Mutations in an antibody Fv against a DUF1236 domain-containing protein

The target is a DUF1236 domain-containing protein from Nitrobacteraceae, possibly a single domain of it.

Target sequence: MGADAKGDKSGSTVGSAPAGGVNLTTEQRTEIRQTVLTANAPRATNVNFAVSVGTVVPRSVHVVEVPQTIVRIHPQWRGYRYFVVNDEIVIVEPRTLKIVAVLDV

Starting Fv, numbered sequentially along each chain: VH: EVQLVESGGGLVQPGGSLRLSCAASGFTFSNDEMNWVRQAPGKGLEWVGFIRNGSNSYTTEYSTSVKGRFTISRDNSKNTLYLQMNSLRAEDTAVYYCARYVIEWGPWFWGQGTLVTVSS VL: DIQMTQSPSSLSASVGDRVTITCRASSSINFIHWYQQKPGKAPKLLIYDTNSLASGVPSRFSGSGSGTDYTLTISSLQPEDFATYYCQQLGSTSDTFGQGTKLEIK

Computed backbone of the complex, before any changes:
């Protein structure tokens, strides 16, 4: 279990380590899980590409703009796109279609 | 049904200024990234810059050849993209195209272009 | 910024010929787009994402490549294919076009 970094009380990082250098608090993970991993999330199944940072996502995958919940936590992703696979949130740069983060919340 | 119509081109002296417009219709203008591309007579295509969509707070990027002299803006209430060109030089003479980026299709949708001539 | 270099700069060919146009990036990229432009017209998309045909583009056009080296192939030239061809790379903060390849009738 890879959460070796300990922040201050408000910034505790436990659970799965996020890809792309983003550290989420327990509260942030819970908020994202409850507000982003909903029934309406853009889910992909049976992807035939690696779900990892640096992979180029096929244009056929349905991606939508990241919601304000994520932008508030990580402002650099404003206007980025995302989709969900295996309950992981995959953040995609909209011009290059590169995966920049995979969030396990 | 998507249309992009550029206007505002013309003859201008070196050191002068000109503002180009690109009227858009047939899509939700504020949701899309908009681009300017130019082509000097008999030459190739050169990217000028782009303005991001509303989710990206309409931030802009410019090629090094125009940065500091050109400004891209948009008026979403008029569905219009603008290119303000200042300190014009002879090498800025070109047909200027506006183009829409559509992530789902990858390709840009292009206008017909407007000619800017900077007499040296 | 990434530089895109097309080869050749110009090419003469006959109807029915197979032609290949190359585009080389100064560093590794993920995909490119190809455009056709006829005099006095805006560019028209031919191939996106390296090898996907745009809507309405004939199957004699194909694209391939990876990393730094990409190609556009026309398998049997038709009279309407004489035009200038451009590759395009999109980065996160900038775009680059190749300098173009003019394809002329022999």
């Amino acid at each position: 279990m890879g959460a070796d970094a300990k922040g201050d009380k408000s910034g505790s990082t436990v659970g799965s380590a996020p890809a792309g250098g983003v550290n989420l608090t327990t509260e942030q993970r819970t908020e994202i899980r409850q507000t982003v991993l909903t029934a309406n999330a853009p889910r992909a199944t049976n992807v035939n590409f690696a779900v990892s940072v640096g992979t180029v996502v096929p244009r056929s995958v349905h991606v939508v703009e990241v919601p304000q919940t994520i932008v508030r936590i990580h402002p650099q992703w404003r206007g980025y796109r995302y989709f969900v696979v295996n309950d992981e949130i995959v953040i995609v740069e909209p011009r290059t279609l590169k995966i920049v983060a995979v969030l396990d919340v | 049904e998507v249309q992009l119509v550029e206007s505002g081109g013309g003859l201008v002296q070196p050191g002068g200024s000109l503002r180009l417009s690109c009227a858009a219709s047939g899509f939700t203008f504020s949701n899309d990234e908009m681009n300017w591309v130019r082509q000097a007579p008999g030459k190739g295509l050169e990217w000028v810059g782009f303005i991001r969509n509303g989710s990206n707070s309409y931030t802009t990027e410019y090629s090094t050849s125009v940065k500091g002299r050109f400004t891209i803006s948009r008026d979403n209430s008029k569905n219009t993209l603008y290119l303000q060109m200042n300190s014009l030089r002879a090498e800025d003479t070109a047909v200027y195209y506006c183009a829409r980026y559509v992530i789902e299709w990858g390709p840009w949708f292009w206008g017909q272009g407007t000619l800017v001539t900077v007499s040296s | 910024d990434i530089q895109m270099t097309q080869s050749p700069s110009s090419l003469s060919a006959s109807v029915g010929d197979r032609v290949t146009i190359t585009c080389r990036a100064s560093s590794s990229i993920n995909f490119i787009h190809w455009y056709q432009q006829k005099p006095g017209k805006a560019p028209k998309l031919l191939i996106y994402d390296t090898n996907s045909l745009a809507s309405g583009v004939p199957s004699r056009f194909s694209g391939s490549g990876s990393g730094t080296d990409y190609t556009l192939t026309i398998s049997s030239l038709q009279p309407e294919d004489f035009a200038t061809y451009y590759c395009q790379q999109l980065g996160s903060t900038s775009d680059t076009f190749g300098q173009g390849t003019k394809l002329e009738i022999k």

All structures and outcomes below are computed predictions, unverified by experiment.

Trial 1. Heavy-chain Ser57Asn/Ile103Thr alters a CDR-H2 serine that grazes target Arg78 and a CDR-H3 isoleucine that packs against target Arg81, Pro94 and Leu97, its backbone hydrogen-bonding to Arg59. The pair is predicted to weaken binding greatly, and no reliable pose emerges. The smaller, polar threonine probably fills the isoleucine's site poorly, although Asn57 may contribute.

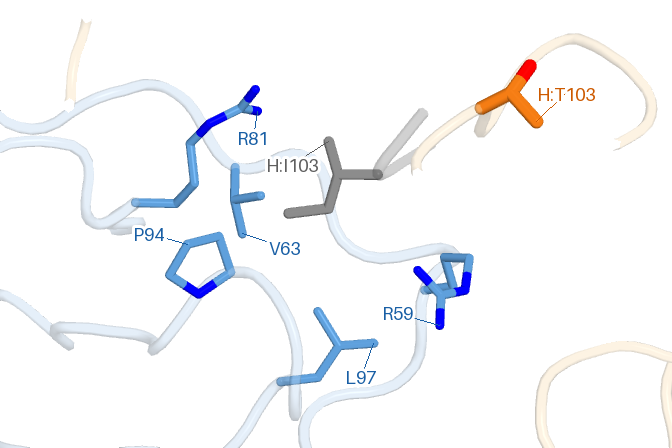
Heavy-chain Ile103Thr overlaid on the parent's pose near target Arg81, Pro94 and Leu97, with the old side chain gray, the new one orange and target residues blue. Dashes in these pictures mark polar contacts in a single prediction; some don't hold up in repeat predictions, and the text doesn't count them.

Trial 2. Heavy-chain Glu104Tyr (CDR-H3) replaces a salt-bridge partner of target Arg81, and light-chain Asn30Trp (CDR-L1) changes a residue resting on target Val56. The calculation disfavors the combination. Tyr104 hydrogen-bonds to target Arg81 and Arg59, while Trp30 covers Thr55 and Val56 and bonds to the Gly54 backbone. However, the pose shifts, and heavy-chain Tyr101 and Ile103 lose hydrogen bonds, suggesting that the rings gain contacts at their neighbors' expense.

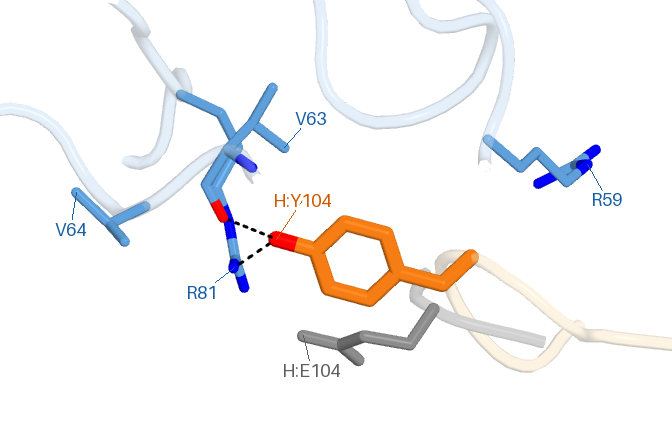
Heavy-chain Glu104Tyr with target Arg59 and Arg81.

Trial 3. Light-chain Asn30Arg/His33Gln changes two CDR-L1 residues, one lying against target Val56 and the other brushing Arg59. Predicted binding falls sharply, leaving no dependable pose. An added positive charge may suit this arginine-rich surface badly, but the mutations cannot be separated.

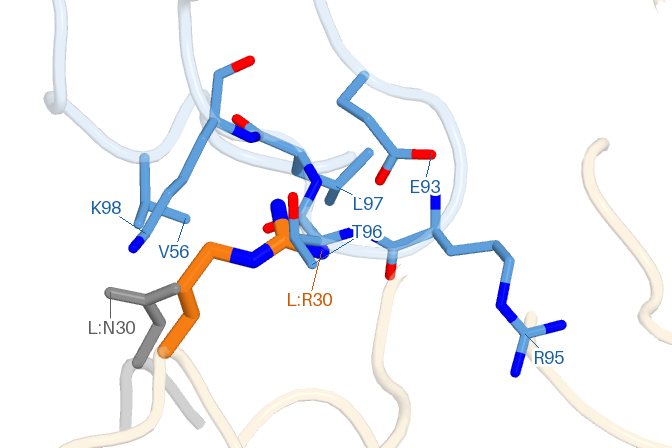
Light-chain Asn30Arg overlaid on the parent's pose near target Val56 and Lys98.

Trial 4. In light-chain Tyr48Trp/Leu90Lys, the original framework tyrosine lightly contacts target Arg59, and the CDR-L3 leucine skims Arg95 and Thr96. This variant is strongly disfavored by the calculation and cannot be placed with confidence. Lysine could repel target Arg95, and tryptophan could crowd Arg59.

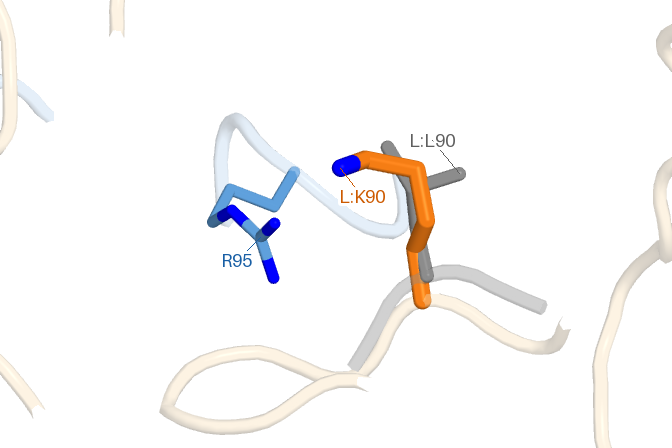
Light-chain Leu90Lys with target Arg95.

Trial 5. Heavy-chain Phe50Tyr/Asn56Arg alters CDR-H2 residues that pack against target Arg95 and Gly79, respectively. Predicted binding is essentially unchanged, and the parent is retained. Both contacts survive, Arg56 bonds to the target Arg78 backbone, and heavy-chain Tyr101 now leans on Arg95. Keeping an aromatic ring at position 50 may explain the tolerance, though the extra contacts bring no evident gain.

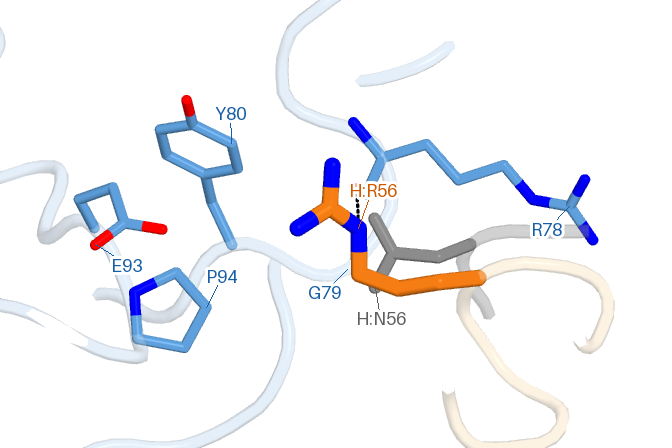
Heavy-chain Asn56Arg with target Arg78 and Gly79.

Trial 6. Heavy-chain Gly106Trp (CDR-H3) accompanies light-chain His33Gln, both at positions in marginal contact with target Arg59. Together they are predicted to weaken binding. Neither new residue holds a steady target contact. Heavy-chain Ser57 gains a hydrogen bond to target Arg78, and Tyr101 moves its bond from Pro94 to Arg95, but Ile103 loses its hold on Arg59 and Arg81. The bulky tryptophan may distort CDR-H3.

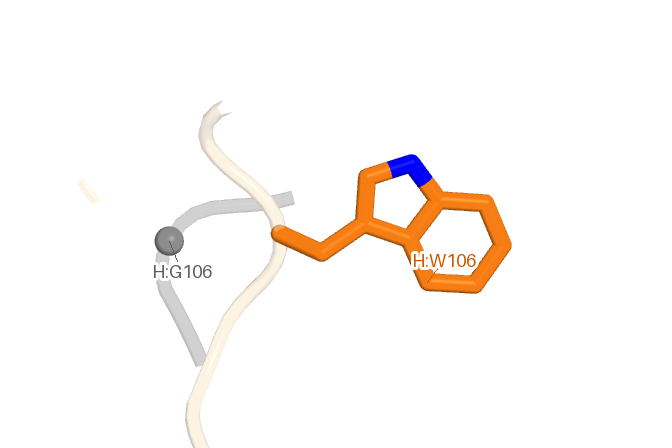
Heavy-chain Gly106Trp, with the parent overlaid on the new pose and no target residue close enough to draw.

Trial 7. Heavy-chain Ser57Thr/Gly106Asp changes residues that only graze target Arg78 and Arg59, respectively. The calculation favors the pair, which becomes the parent. Thr57 remains peripheral, and Asp106 has no lasting target contact. Elsewhere, heavy-chain Asn35 and Tyr101 gain hydrogen bonds to target Arg95, while Tyr101 and Ile103 lose contacts with Pro94 and Glu104 loses its Arg81 salt bridge. These exchanges do not clearly explain the gain, although aspartate may complement the positive surface from a distance.

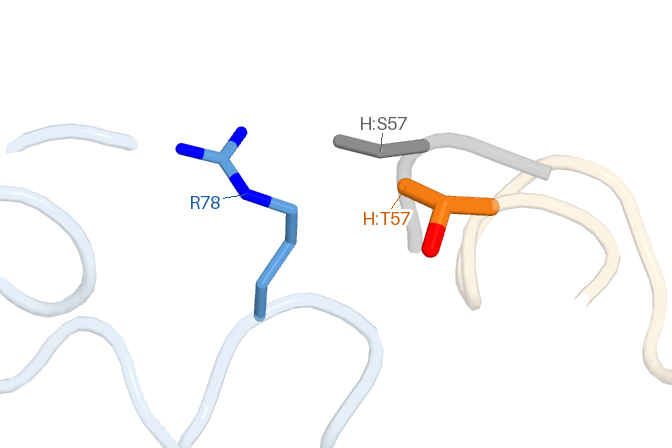
Heavy-chain Ser57Thr with target Arg78.

Trial 8. Heavy-chain Phe50Leu/Pro107Leu replaces the ring lying on target Arg95 and a CDR-H3 proline packed against Arg59. A large loss of binding is predicted, with no credible pose. Leucine offers neither a flat face for arginine nor proline's backbone restraint, and either deficit could matter.

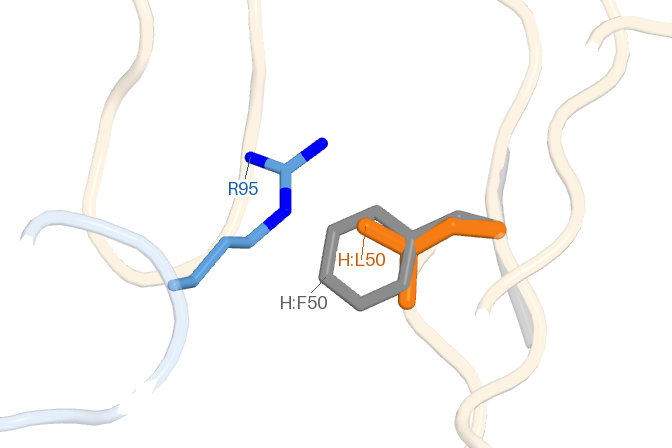
Heavy-chain Phe50Leu overlaid on the parent's pose beside target Arg95.

Trial 9. Light-chain Gly91Ala/Ser92Ala alters CDR-L3, where the glycine backbone hydrogen-bonds to target Arg95 and the serine meets Glu93. The calculation heavily disfavors the variant and finds no convincing pose. Position 91 may lack room for even a methyl group, though the serine hydroxyl is also lost.

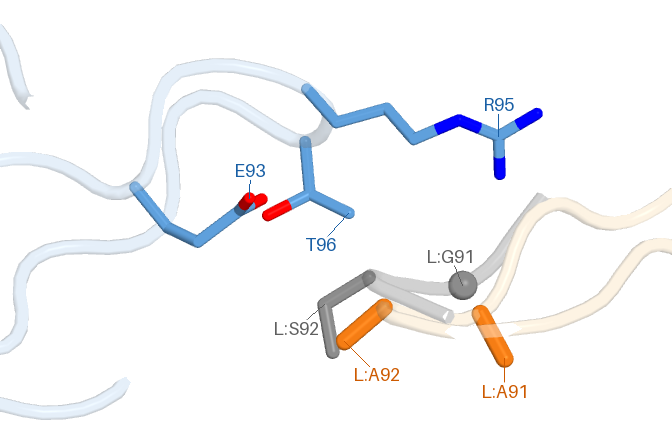
Light-chain Gly91Ala/Ser92Ala overlaid on the parent's pose near target Glu93 and Arg95.

Trial 10. Light-chain Gly91Asn/Asp95Gln changes two CDR-L3 partners of target Arg95, which engage it through a backbone hydrogen bond and a salt bridge. Binding is predicted to be much weaker, and the pose is unresolved. Glutamine cannot supply the negative charge, and asparagine may disturb the glycine's backbone geometry.

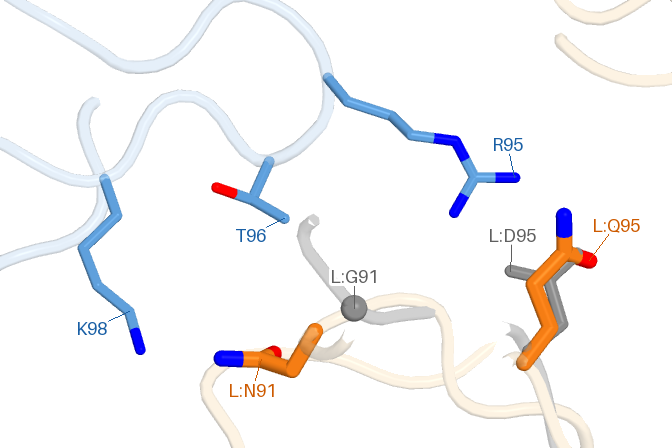
Light-chain Gly91Asn/Asp95Gln overlaid on the parent's pose near target Arg95.

Trial 11. Light-chain Phe31Asn/Asp95Glu replaces a CDR-L1 ring resting on target Val56 and the aspartate paired with Arg95. The pair is strongly disfavored in the calculation, which yields no trustworthy pose. Asparagine probably sacrifices hydrophobic packing, while glutamate keeps the charge but may be too long.

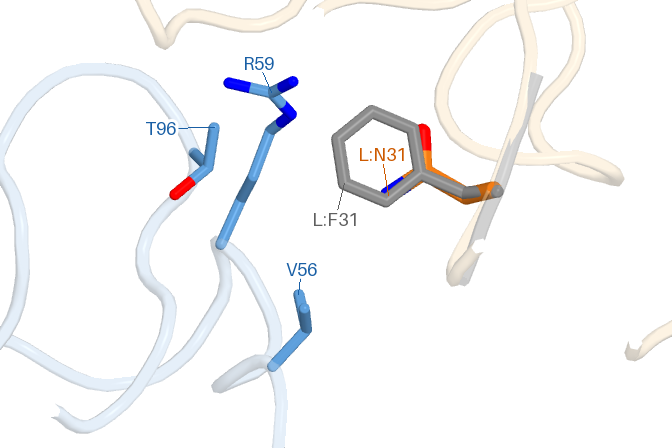
Light-chain Phe31Asn overlaid on the parent's pose near target Val56.

Trial 12. Heavy-chain Phe50Glu/Ser55Asn alters the ring against target Arg95 and a CDR-H2 serine that hydrogen-bonds to target Glu65 and, backbone to backbone, Gly79. Predicted binding drops steeply, without a secure pose. A further acid near Arg95 may be no substitute for an aromatic face, and asparagine may crowd position 55.

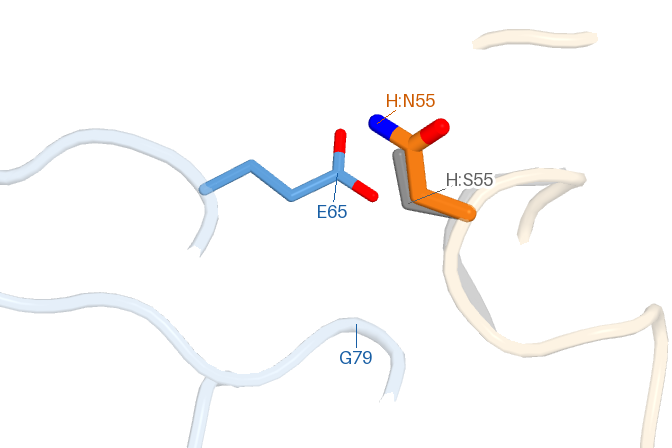
Heavy-chain Ser55Asn overlaid on the parent's pose near target Glu65 and Gly79.

Trial 13. Heavy-chain Ser55Gly/Asn56Lys changes that same serine and the adjacent asparagine packed on target Gly79. The pair is predicted to strengthen binding and is carried forward. Gly55 bonds to target Glu65 through its backbone, while Lys56 merely brushes Gln68 and Arg78. Heavy-chain Gly54 gains a backbone bond to target Arg78, Arg52 packs against Pro94, and Tyr101 returns its bond from Arg95 to Pro94. Heavy-chain Asn35 loses its Arg95 bond, and light-chain Leu90 leaves Thr96. Glycine may let CDR-H2 settle more closely, but its contribution is not isolated.

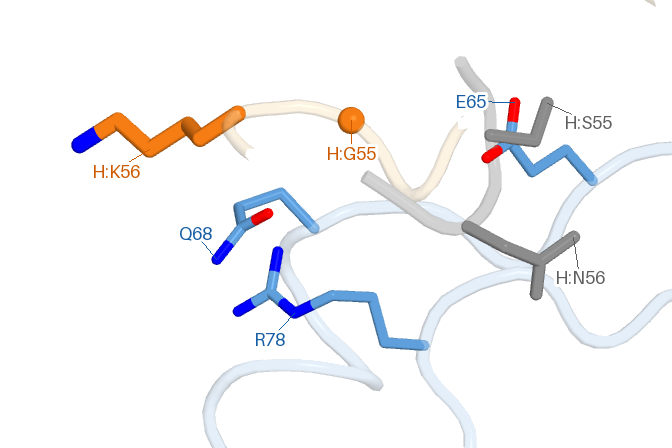
Heavy-chain Ser55Gly/Asn56Lys near target Glu65, Gln68 and Arg78, with the parent overlaid on the new pose.

Trial 14. Heavy-chain Tyr101Gly removes a CDR-H3 ring that packs on target Pro94 and Arg95 and hydrogen-bonds to Arg59 and the Pro94 backbone. It is paired with light-chain Gly91Leu, at the backbone contact to Arg95. The calculation strongly disfavors them, giving no reliable pose. One mutation probably leaves a cavity while the other crowds CDR-L3.

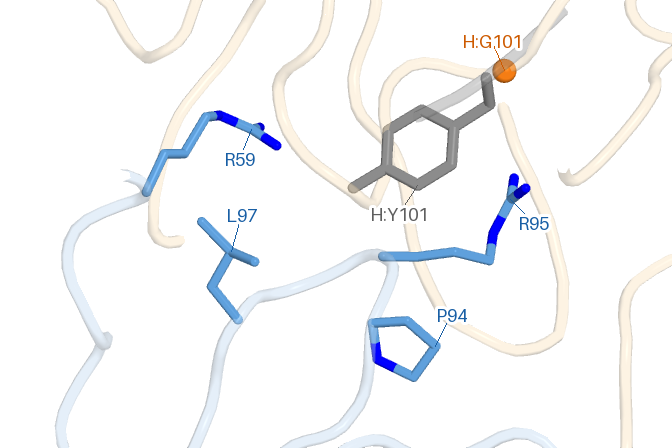
Heavy-chain Tyr101Gly overlaid on the parent's pose near target Arg59, Pro94 and Arg95.

Trial 15. Light-chain Leu90Tyr/Ser92Gln enlarges residues packed against target Arg95 and Glu93, respectively. A marked weakening of binding is predicted. Both contacts persist, and Gln92 adds a hydrogen bond to target Tyr80, but heavy-chain Tyr101 no longer packs on Pro94, nor light-chain Phe31 on Leu97. The added bulk may loosen these hydrophobic contacts.

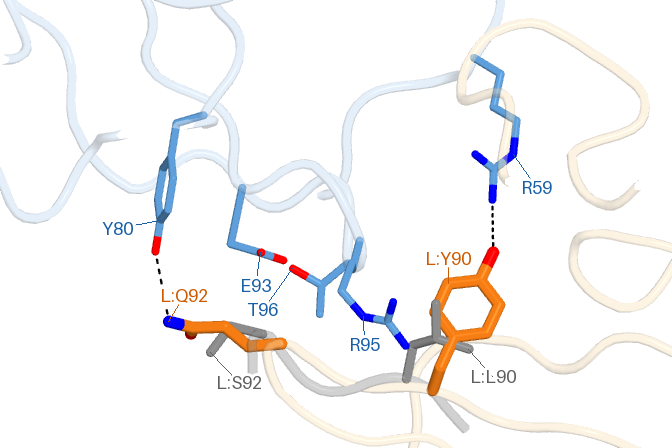
Light-chain Leu90Tyr/Ser92Gln with target Tyr80, Glu93 and Arg95.

Trial 16. Heavy-chain Asn35Lys (CDR-H1) and light-chain His33Trp replace residues at the fringes of target Arg95 and Arg59, respectively. The variant is heavily disfavored by the calculation and has no well-defined pose. Lysine may repel Arg95, and tryptophan may not fit where the two antibody chains meet.

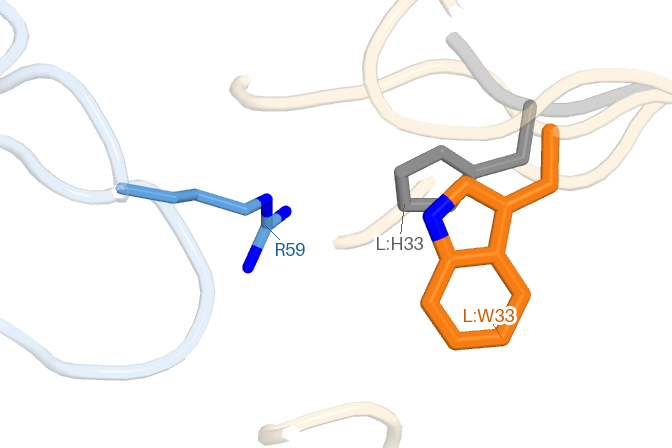
Light-chain His33Trp overlaid on the parent's pose beside target Arg59.

Trial 17. Heavy-chain Asn35Gly/light-chain Phe31Tyr alters the asparagine bordering target Arg95 and the ring now packed against Val56, Thr96 and Leu97. Binding is predicted to weaken greatly, with no dependable pose. The hydroxyl may suit this largely nonpolar patch poorly, or glycine may remove support near Arg95.

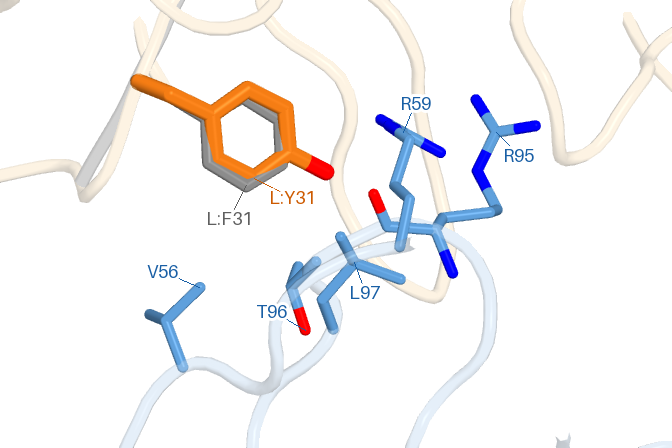
Light-chain Phe31Tyr overlaid on the parent's pose near target Val56, Thr96 and Leu97.

The best design comes from trial 13 and carries heavy-chain Ser55Gly/Asn56Lys/Ser57Thr/Gly106Asp. It is predicted to bind much more strongly than the starting Fv, with moderate confidence in the modelled interface.

Final sequence: VH: EVQLVESGGGLVQPGGSLRLSCAASGFTFSNDEMNWVRQAPGKGLEWVGFIRNGGKTYTTEYSTSVKGRFTISRDNSKNTLYLQMNSLRAEDTAVYYCARYVIEWDPWFWGQGTLVTVSS VL: DIQMTQSPSSLSASVGDRVTITCRASSSINFIHWYQQKPGKAPKLLIYDTNSLASGVPSRFSGSGSGTDYTLTISSLQPEDFATYYCQQLGSTSDTFGQGTKLEIK

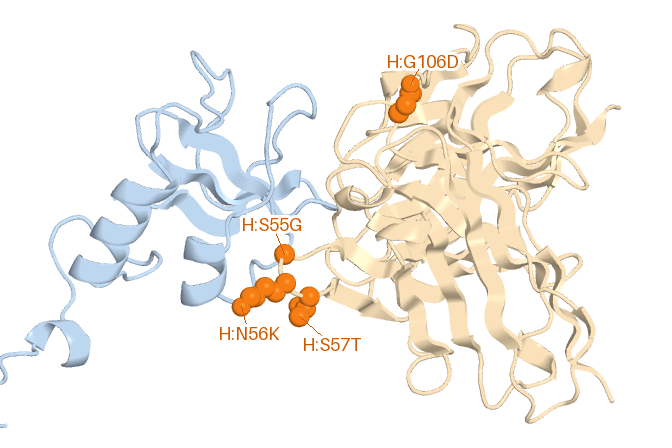
The final complex, with the target pale blue, the Fv pale orange and side chains that differ from the start as orange spheres.

The predictions favor surrounding target Arg95 with acids (heavy-chain Glu33, light-chain Asp95), aromatic rings (heavy-chain Phe50 or possibly tyrosine, and Tyr101) and the backbone of light-chain Gly91 and Ser94. Target Arg59 similarly takes an acid, light-chain Asp49, with packing from light-chain Tyr48 and heavy-chain Pro107. Hydrophobic side chains at heavy-chain Ile103 and light-chain Phe31 cover target Val56, Val63, Pro94 and Leu97, while CDR-H2 glycines offer backbone bonds to target Glu65 and Arg78.

The favored mutations all lie at the edge of this core. The calculation argues against adding positive charge near target Arg95, giving light-chain position 91 a side chain, trimming the central hydrophobic residues, or introducing large rings that displace existing contacts. Because every trial pairs two mutations, these preferences remain inferences for any single position.